# Shaping a minibinder against a protein adenylyltransferase

An arginine on one of the target's helices marks this site, offering both a positive charge for pairing and a long aliphatic stem for packing. The target is a protein adenylyltransferase from Eubacteriales, possibly a single domain of it, and the binder is a helical protein of 63 residues.

Target sequence: MMKDPYVYSGTEVLKNLAGIKEENAFACMEAEYTSLRIADLSIDNTLSYSDFNDLCMTHYAIFQDVFQWAGRVRIINIEKAEISLGGLSIEYSDCFDIERDAAKIIDEMNSVKWEEKGLSDVCKLYSRYMADLWKVHPFREGNTRTVVIFCSHFIESKGWYLESELFKDNAAYMRTSLVAASAIFHDLGDKRKPEYLERIVFDALEQGAKMKDRIITELQKANLPCEAATIREVVKWNRIEHKEHTSEEIKKFFKD

Starting binder: VTKKEAREFWGNDDVVDEVVAAELERVIELEAAGEEDEDDEDDSYYVRMGRPLLRDLYREFIL

The predicted pose of the binder on its target:
């Protein structure tokens, strides 16, 4: 049986840049470093979140302090016995097919005219693409955080804003809903249950759309353009300062 | 650490799966007894919605 090259010999602990070989200490270190890097992504302008390379760079951005292989797709096939599926594993992509499978999904996402769709249609398509991309499982670890963050930035780049704290604050629900949405098997057929993922995605998109409408209202009060770039700048400013700015504050912000 | 705090931890899948496993064990016990779950007052909406989700998976894949 071939050994897993990603773990320290004689352990289940992933090789890491801190050299930690004990499970609890690794989990604490990983959580600490990755949470700081995830917070930094909310203000980072360097990624467009639009192609396979950006997916890999998203993983790098999150895990660069943890794994020597951060940003690189796995070189082995993986399985994960899912307790919620009675021990079955989701059928992840073969490691040789990761780039083909992920790039195909991202190309399809880019072909959609998201700005021409209503909330319900965006929710169903976005949820399907997120689950499909998650099902590829491109990395040895960190797939859920990477795919959810990549997809969240992707859809915001299309003008559909999200209350992404819902995903972070409800990680167990997100994890289980992604499993349920991806439960299609060569031997058992299609058992996918997408409605639970769609529920939280709908709520995040609905809250984001209401936030966008409030910003448009304040821009109109300020006699400022309601262009996509202007809305994006106000969203960014509001998120950095953790408040929704008034029309007077927005007017001063753009005067500078 | 409360059960709520553990459920809301944005971490790796193994950490998150500890919460999922605990909730699934609860669902299995209630299904065997023929009872409905009672919500904890501190549970968030998605913790509460996670129980029907897990029940559907249990009935499809385990039961």
């Amino acid at each position: 049986m071939m050994k897993d090259p990603y773990v320290y010999s004689g352990t289940e602990v992933l090789k890491n840049l801190a050299g930690i070989k004990e499970e609890n200490a690794f989990a604490c270190m990983e959580a600490e470093y990755t949470s700081l890097r995830i917070a930094d992504l909310s203000i980072d302008n360097t990624l467009s979140y639009s192609d396979f390379n950006d997916l890999c760079m998203t993983h790098y951005a999150i895990f660069q302090d943890v794994f020597q292989w951060a940003g690189r797709v796995r070189i082995i096939n993986i399985e994960k016995a899912e307790i919620s599926l009675g021990g079955l594993s989701i059928e992840y992509s073969d490691c040789f097919d990761i780039e083909r499978d992920a790039a195909k999904i991202i190309d399809e996402m880019n072909s959609v005219k998201w700005e021409e769709k209503g909330l319900s249609d965006v929710c169903k398509l976005y949820s399907r693409y997120m689950a499909d991309l998650w099902k590829v499982h491109p990395f040895r670890e960190g797939n859920t955080r990477t795919v959810v963050i990549f997809c969240s930035h992707f859809i915001e780049s299309k003008g559909w804003y999200l209350e992404s704290e819902l995903f972070k604050d409800n990680a167990a629900y997100m994890r289980t809903s992604l499993v349920a949405a991806s439960a299609i098997f060569h031997d058992l057929g299609d058992k996918r249950k997408p409605e639970y993922l769609e529920r939280i995605v709908f709520d995040a998109l609905e809250q984001g759309a209401k936030m966008k409408d409030r910003i448009i209202t304040e821009l109109q009060k300020a006699n400022l353009p309601c262009e996509a770039a202007t809305i994006r700048e106000v969203v960014k400013w509001n998120r950095i300062e953790h408040k929704e700015h008034t029309s007077e504050e927005i007017k001063k912000f753009f005067k500078d | 650490v409360t059960k709520k705090e553990a459920r809301e931890f944005w971490g790796n899948d193994d950490v998150v799966d500890e919460v999922v496993a605990a909730e699934l064990e609860r669902v299995i016990e209630l299904e065997a007894a023929g009872e409905e779950d009672e919500d904890d007052e501190d549970d968030s909406y998605y913790v509460r919605m996670g129980r029907p989700l897990l029940r559907d998976l249990y009935r499809e894949f385990i039961l």

Every structure and binding verdict here comes from computation, not experiment.

That arginine, target R175, forms salt bridges with D13 and D17 of the binder's second helix. The binder's third helix lies across target Y173, Y196 and the loop around L85. Each trial alters the incumbent, the best design so far. Swapped residues always belong to the binder, and the residues they touch to the target.

## Trial 1: L53N

L53, in the third helix, rests against Y173, T176, S177 and Y196. The asparagine variant scores far below the incumbent and cannot be placed reliably on the target. Asparagine is close to leucine in size, but its polar amide probably makes a poor partner for the tyrosine rings.

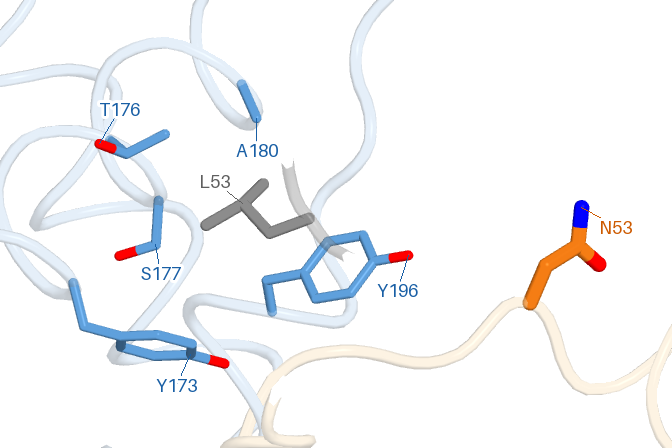
L53N overlaid on the incumbent's pose near Y173, T176 and Y196, with the old side chain gray, the new one orange and target residues blue. Only one of the repeated predictions is pictured each time, with dashes for its possible hydrogen bonds; a bond that most other predictions lack is treated as absent in the text.

## Trial 2: F61S

F61, late in the same helix, sits among L85, L88, F185 and K191. With serine there, computed binding goes down sharply, and no dependable pose emerges. A small hydroxyl side chain presumably leaves this largely nonpolar hollow unfilled.

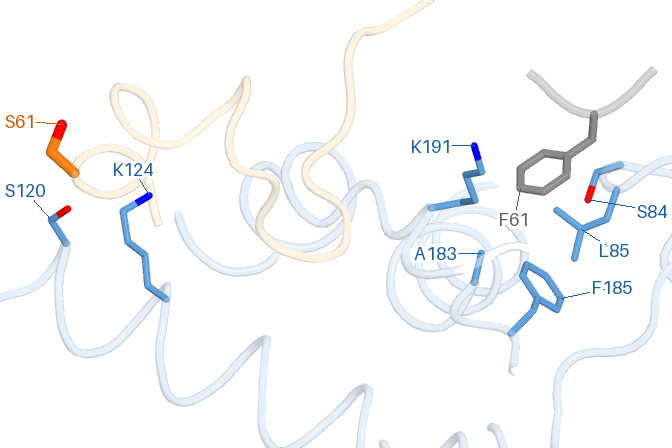
F61S on the incumbent's pose, with target L85, F185 and K191.

## Trial 3: R7H, E8K, L53G, F61T

In the first helix, R7 grazes D169, N170 and A171, while E8 brushes K168 and D169. L53 and F61 occupy their nonpolar patches. The set is predicted to be strongly deleterious, leaving the pose uncertain. Losing both hydrophobic side chains is the likeliest cause, though no swap is isolated.

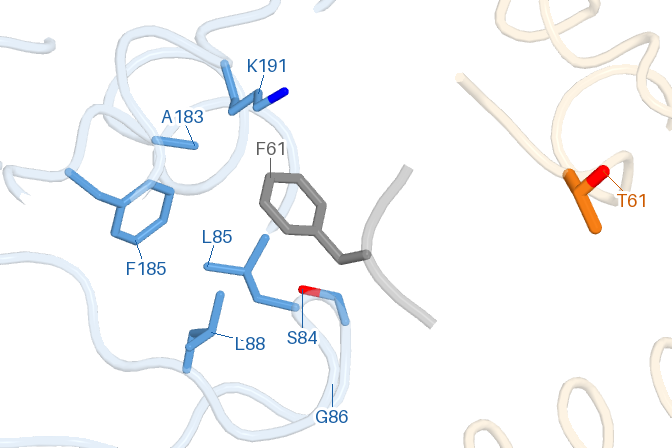
F61T on the incumbent's pose, beside target L85, L88 and F185.

## Trial 4: F61K

Lysine replaces the ring that meets L85, L88, F185 and K191. The swap is expected to hurt badly, and no trustworthy complex results. Lysine has length but no broad nonpolar face, and it would bring a positive charge near target K191.

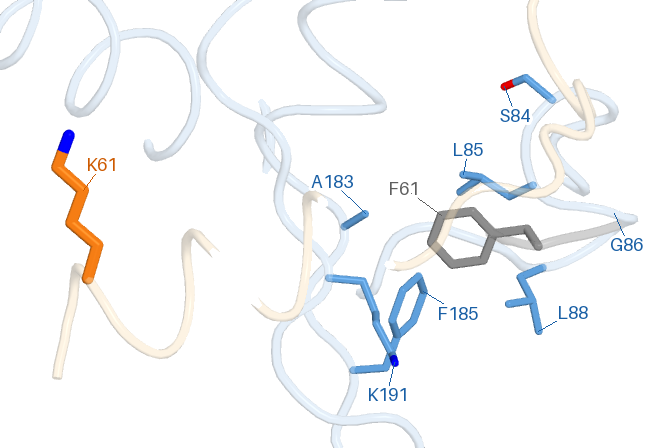
F61K on the incumbent's pose, among target L85, F185 and K191.

## Trial 5: V15I, M49I, L57A, E60S

V15 in the second helix skims A27, and M49 in the third skims Y173. Farther along, L57 contacts S84, A180 and K193, and E60 forms salt bridges with K191 and K193. Together the swaps are predicted to destabilize the complex severely, with no clear pose. Trimming L57 and neutralizing E60 may cost both packing and charge pairing.

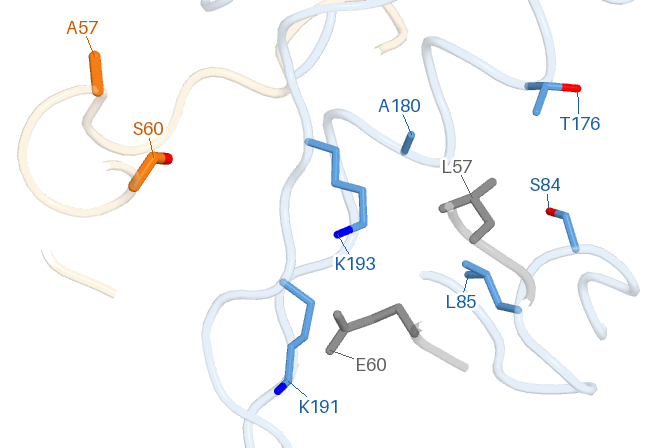
L57A and E60S on the incumbent's pose, with target S84, A180, K191 and K193.

## Trial 6: I62E

I62, next to the binder's final residue, leans on G86. Glutamate is predicted to be neutral, and the incumbent stays. The new side chain only grazes G86, suggesting that this peripheral contact contributes little.

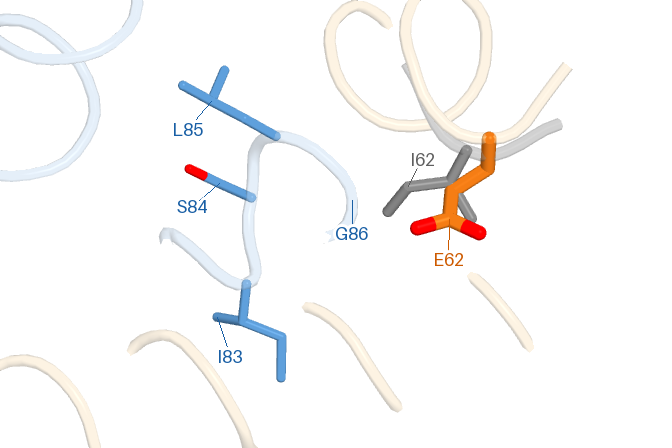
I62E beside the target stretch from I83 to G86.

## Trial 7: N12S, S44D, Y46Q, M49Y

Two loop residues make light contact: N12 with A27, E30, E141 and R145, and S44 with N170. In the third helix, M49 skims Y173, while Y46 lies against L166, N170, Y173 and I200 and hydrogen-bonds to D203. Computed binding goes down steeply, and the binder's placement becomes doubtful. Y46Q is the main suspect, since glutamine can hydrogen-bond but cannot reproduce a ring's packing.

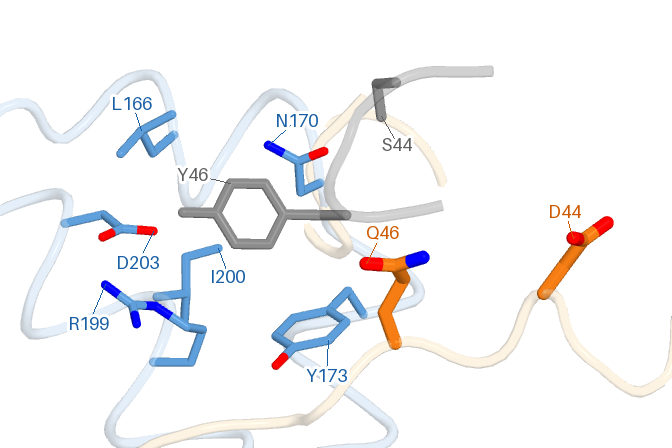
Y46Q and S44D on the incumbent's pose, near target N170, Y173, I200 and D203.

## Trial 8: G11I, D14A, V16A, L53I

The backbone of loop residue G11 hydrogen-bonds to R145. In the second helix, D14 pairs with K80, and V16 covers A171, A172 and R175. L53 lies by the tyrosines.

This variant scores below the incumbent. I11 meets A171 but lacks the R145 bond, A14 gives up the salt bridge, A16 loses A172, and I53 loses S177. Isoleucine still reaches both tyrosines, which may explain why a pose survives, but the losses cannot be apportioned.

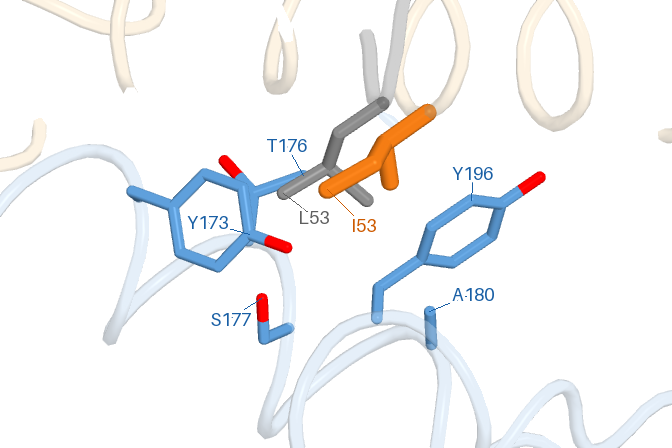
L53I with target Y173, T176, S177 and Y196.

## Trial 9: D17N, L24A, L53S, I62T

D17 bridges K80 and R175, close to the like-charged E82. L24, also in the second helix, touches I83, while L53 meets the tyrosines and I62 meets G86. The combination is expected to hurt greatly and yields no credible pose. A polar residue at 53 could suffice, judging from L53N, and the lost charge at 17 may add to the cost.

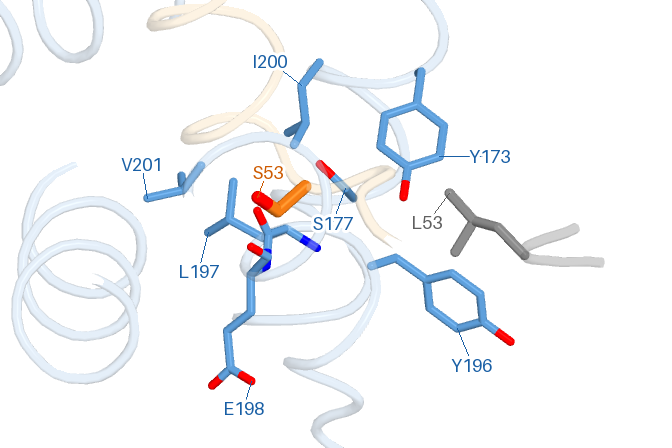
L53S on the incumbent's pose, near target Y173, S177 and Y196.

## Trial 10: D14N, D17Y, A21E, L57Y

D14 and D17 both pair with K80, and D17 also with R175. A21 brushes I83, and L57 fits against S84, A180 and K193. The variant scores far below the incumbent, without a settled pose. Both acids facing K80 are gone and tyrosine may crowd the space at 57, so either could be responsible.

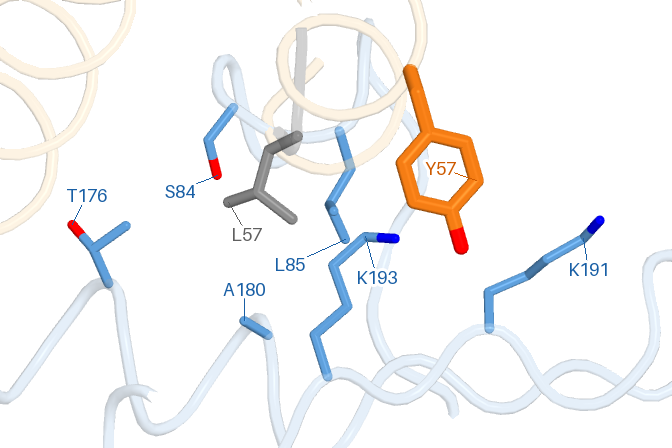
L57Y on the incumbent's pose, with target S84, A180 and K193.

## Trial 11: D17G, L53H, L54I, E60L

D17 and E60 hold salt bridges, to K80 and R175 and to K191 and K193 respectively. L53 lies against the tyrosines, and L54 against T176. These swaps are predicted to be highly deleterious, and the pose is unresolved. Lost charge pairs, a more polar residue at 53 and a helix-loosening glycine may all contribute.

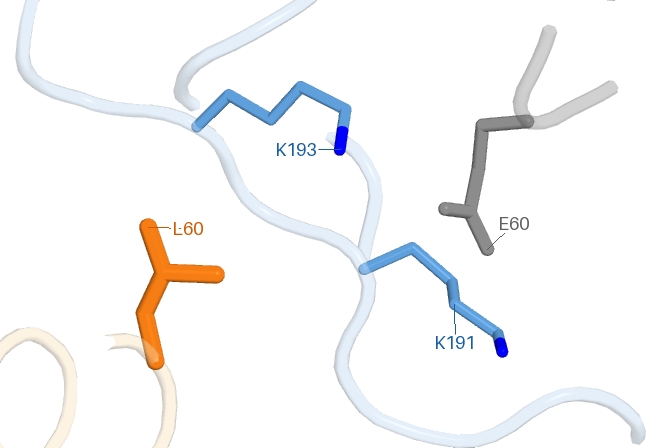
E60L on the incumbent's pose, facing target K191 and K193.

## Trial 12: F9P, D17N, A21V, F61H

F9, in the first helix, touches A31. D17 pairs with K80 and R175, A21 grazes I83, and F61 fills its hollow. Computed binding goes down.

P9 now meets K168 and A171, and V21 settles on I83, but N17 has no salt bridges. H61 keeps L85, F185 and K191 while losing L88. A flat ring may partly stand in for phenylalanine, although the accompanying swaps blur the comparison.

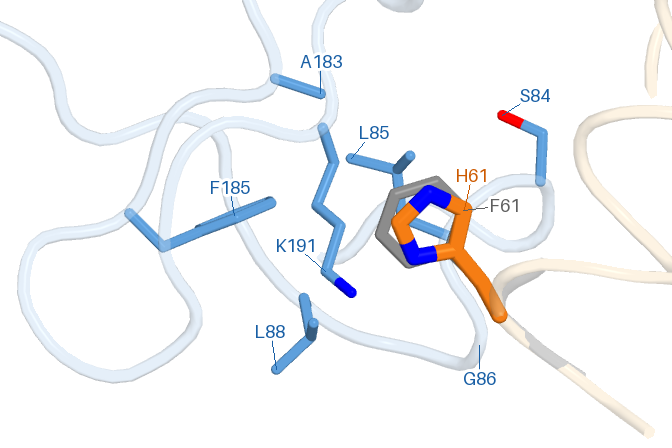
F61H among target L85, L88, F185 and K191.

## Trial 13: R7W

R7 has only glancing contact with D169, N170 and A171. The tryptophan variant scores about level with the incumbent, which is retained. W7 lies against K168, and binder E60 adds packing on K191. These gains may be offset as binder W10 loses F167, D14 loses K80 and L54 loses T176.

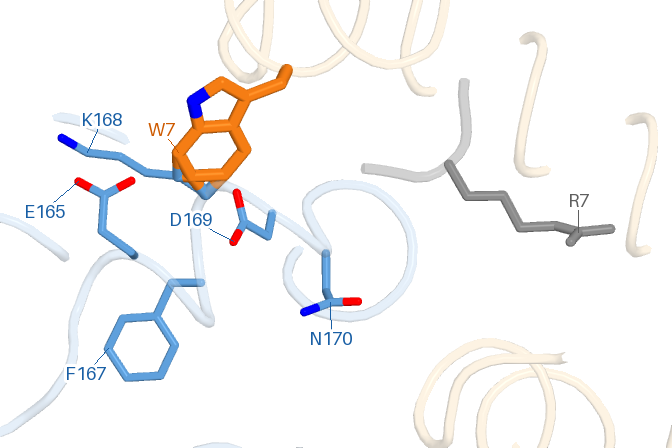
R7W near target K168, D169 and N170, with the earlier binder superposed on the new pose.

## Trial 14: E60F

E60, late in the third helix, pairs with K191 and K193 and lies along the latter. Phenylalanine is predicted to destabilize the complex greatly, and no reliable pose is found. This lone swap suggests that the lysines need a countercharge, which nonpolar bulk cannot replace.

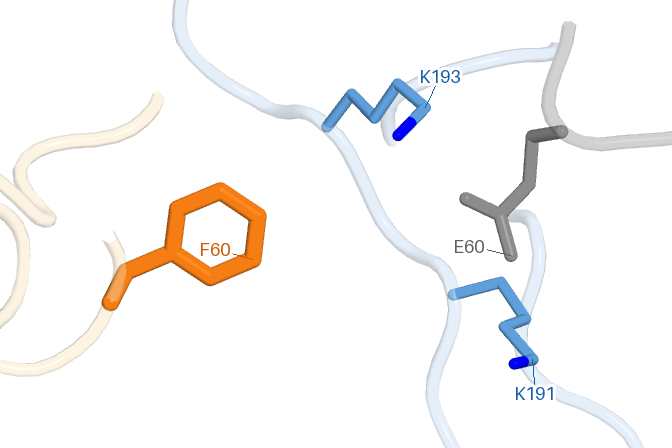
E60F on the incumbent's pose, beside target K191 and K193.

## Trial 15: R7S

Serine replaces the arginine that skims D169, N170 and A171. The swap is predicted to be beneficial, and this variant becomes the incumbent. S7 makes no persistent target contact, so the contacts do not explain the gain. A small residue may simply fit this edge more easily than arginine or tryptophan.

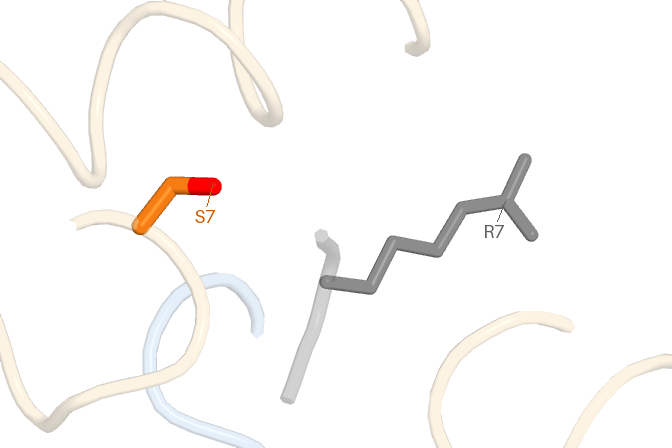
R7S with the earlier binder superposed on the new pose and no target residue near enough to draw.

## Trial 16: K3Q, A32E, M49L, P52D

In the R7S incumbent, first-helix K3 hydrogen-bonds to N24, and second-helix A32 has no lasting target contact. In the third helix, M49 rests on Y173 and P52 brushes Y196. Computed binding goes up, and all four swaps are carried forward.

L49 reaches Y196 and R199 as well as Y173. Q3 merely grazes A172, D52 still brushes Y196, and E32 stays clear. Elsewhere, binder S7 gains a hydrogen bond to the K168 backbone and F9 adds A27 and C28, while W10 loses I149, D13 its bond to T144, and D14 its bridge to K80. Broader packing at 49 and removal of a helical proline are plausible benefits, but neither is tested alone.

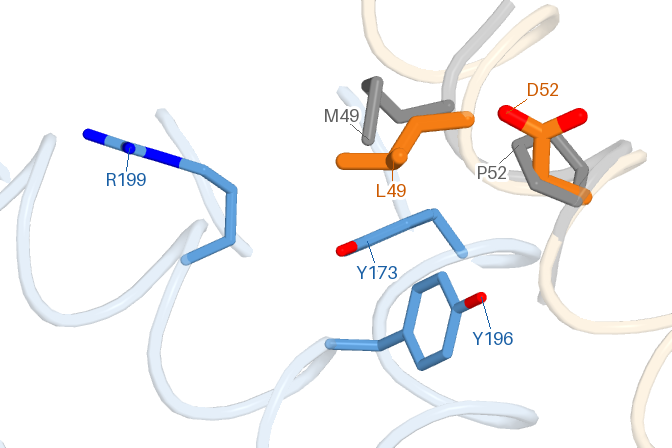
M49L and P52D with target Y173, Y196 and R199.

## Trial 17: E8D, D13Q, L49Y, L57F

E8 now skims A31. D13 lies against K80 and forms a salt bridge with R175, near E141. L49 spans Y173, Y196 and R199, and L57 meets S84, A180 and K193. The variant scores far below the incumbent.

D8 and Y49 keep the same partners, and Q13 retains packing but loses the salt bridge. F57 trades K193 for L85, while binder W10 loses T144 and M174. The missing charge and the bulkier rings are both plausible causes.

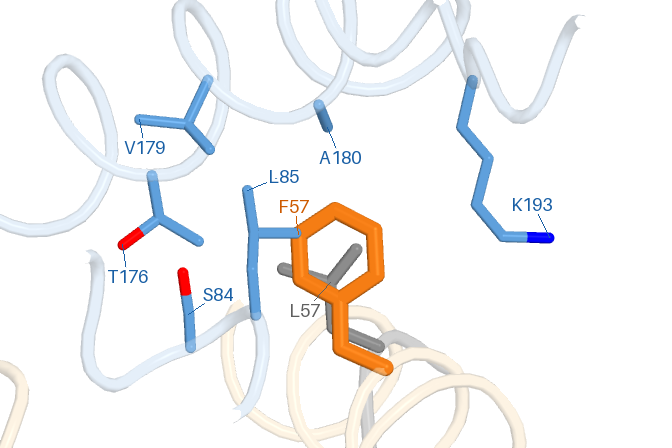
L57F near target S84, L85, A180 and K193.

## What the target wants

The best design comes from trial 16 and carries K3Q, R7S, A32E, M49L and P52D. It scores far above the start, with a confidently modelled interface.

Final binder: VTQKEASEFWGNDDVVDEVVAAELERVIELEEAGEEDEDDEDDSYYVRLGRDLLRDLYREFIL

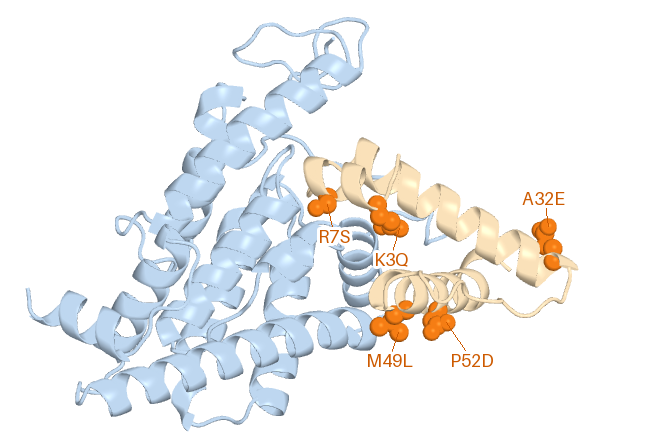
The whole final complex, with the target pale blue, the binder pale orange and side chains that differ from the start as orange spheres.

The predictions favor a nonpolar face on the binder's third helix, with an acid beside it. Single swaps give the clearest support: leucine at 53 against target T176 and Y196, phenylalanine at 61 against L85, L88 and F185, and glutamate at 60 for K191 and K193.

Combined swaps suggest, less firmly, keeping binder Y46, leucines at 49 and 57, and the acids D13 and D17 facing target R175. Binder W10 packs extensively around target R145 and F167 but is never varied. At the edges, serine is favored at 7, and 62 tolerates glutamate.

The predictions argue against small or polar residues at 53 and 61, against removing the acid at 60 and, more tentatively, against aromatic rings at 49 and 57.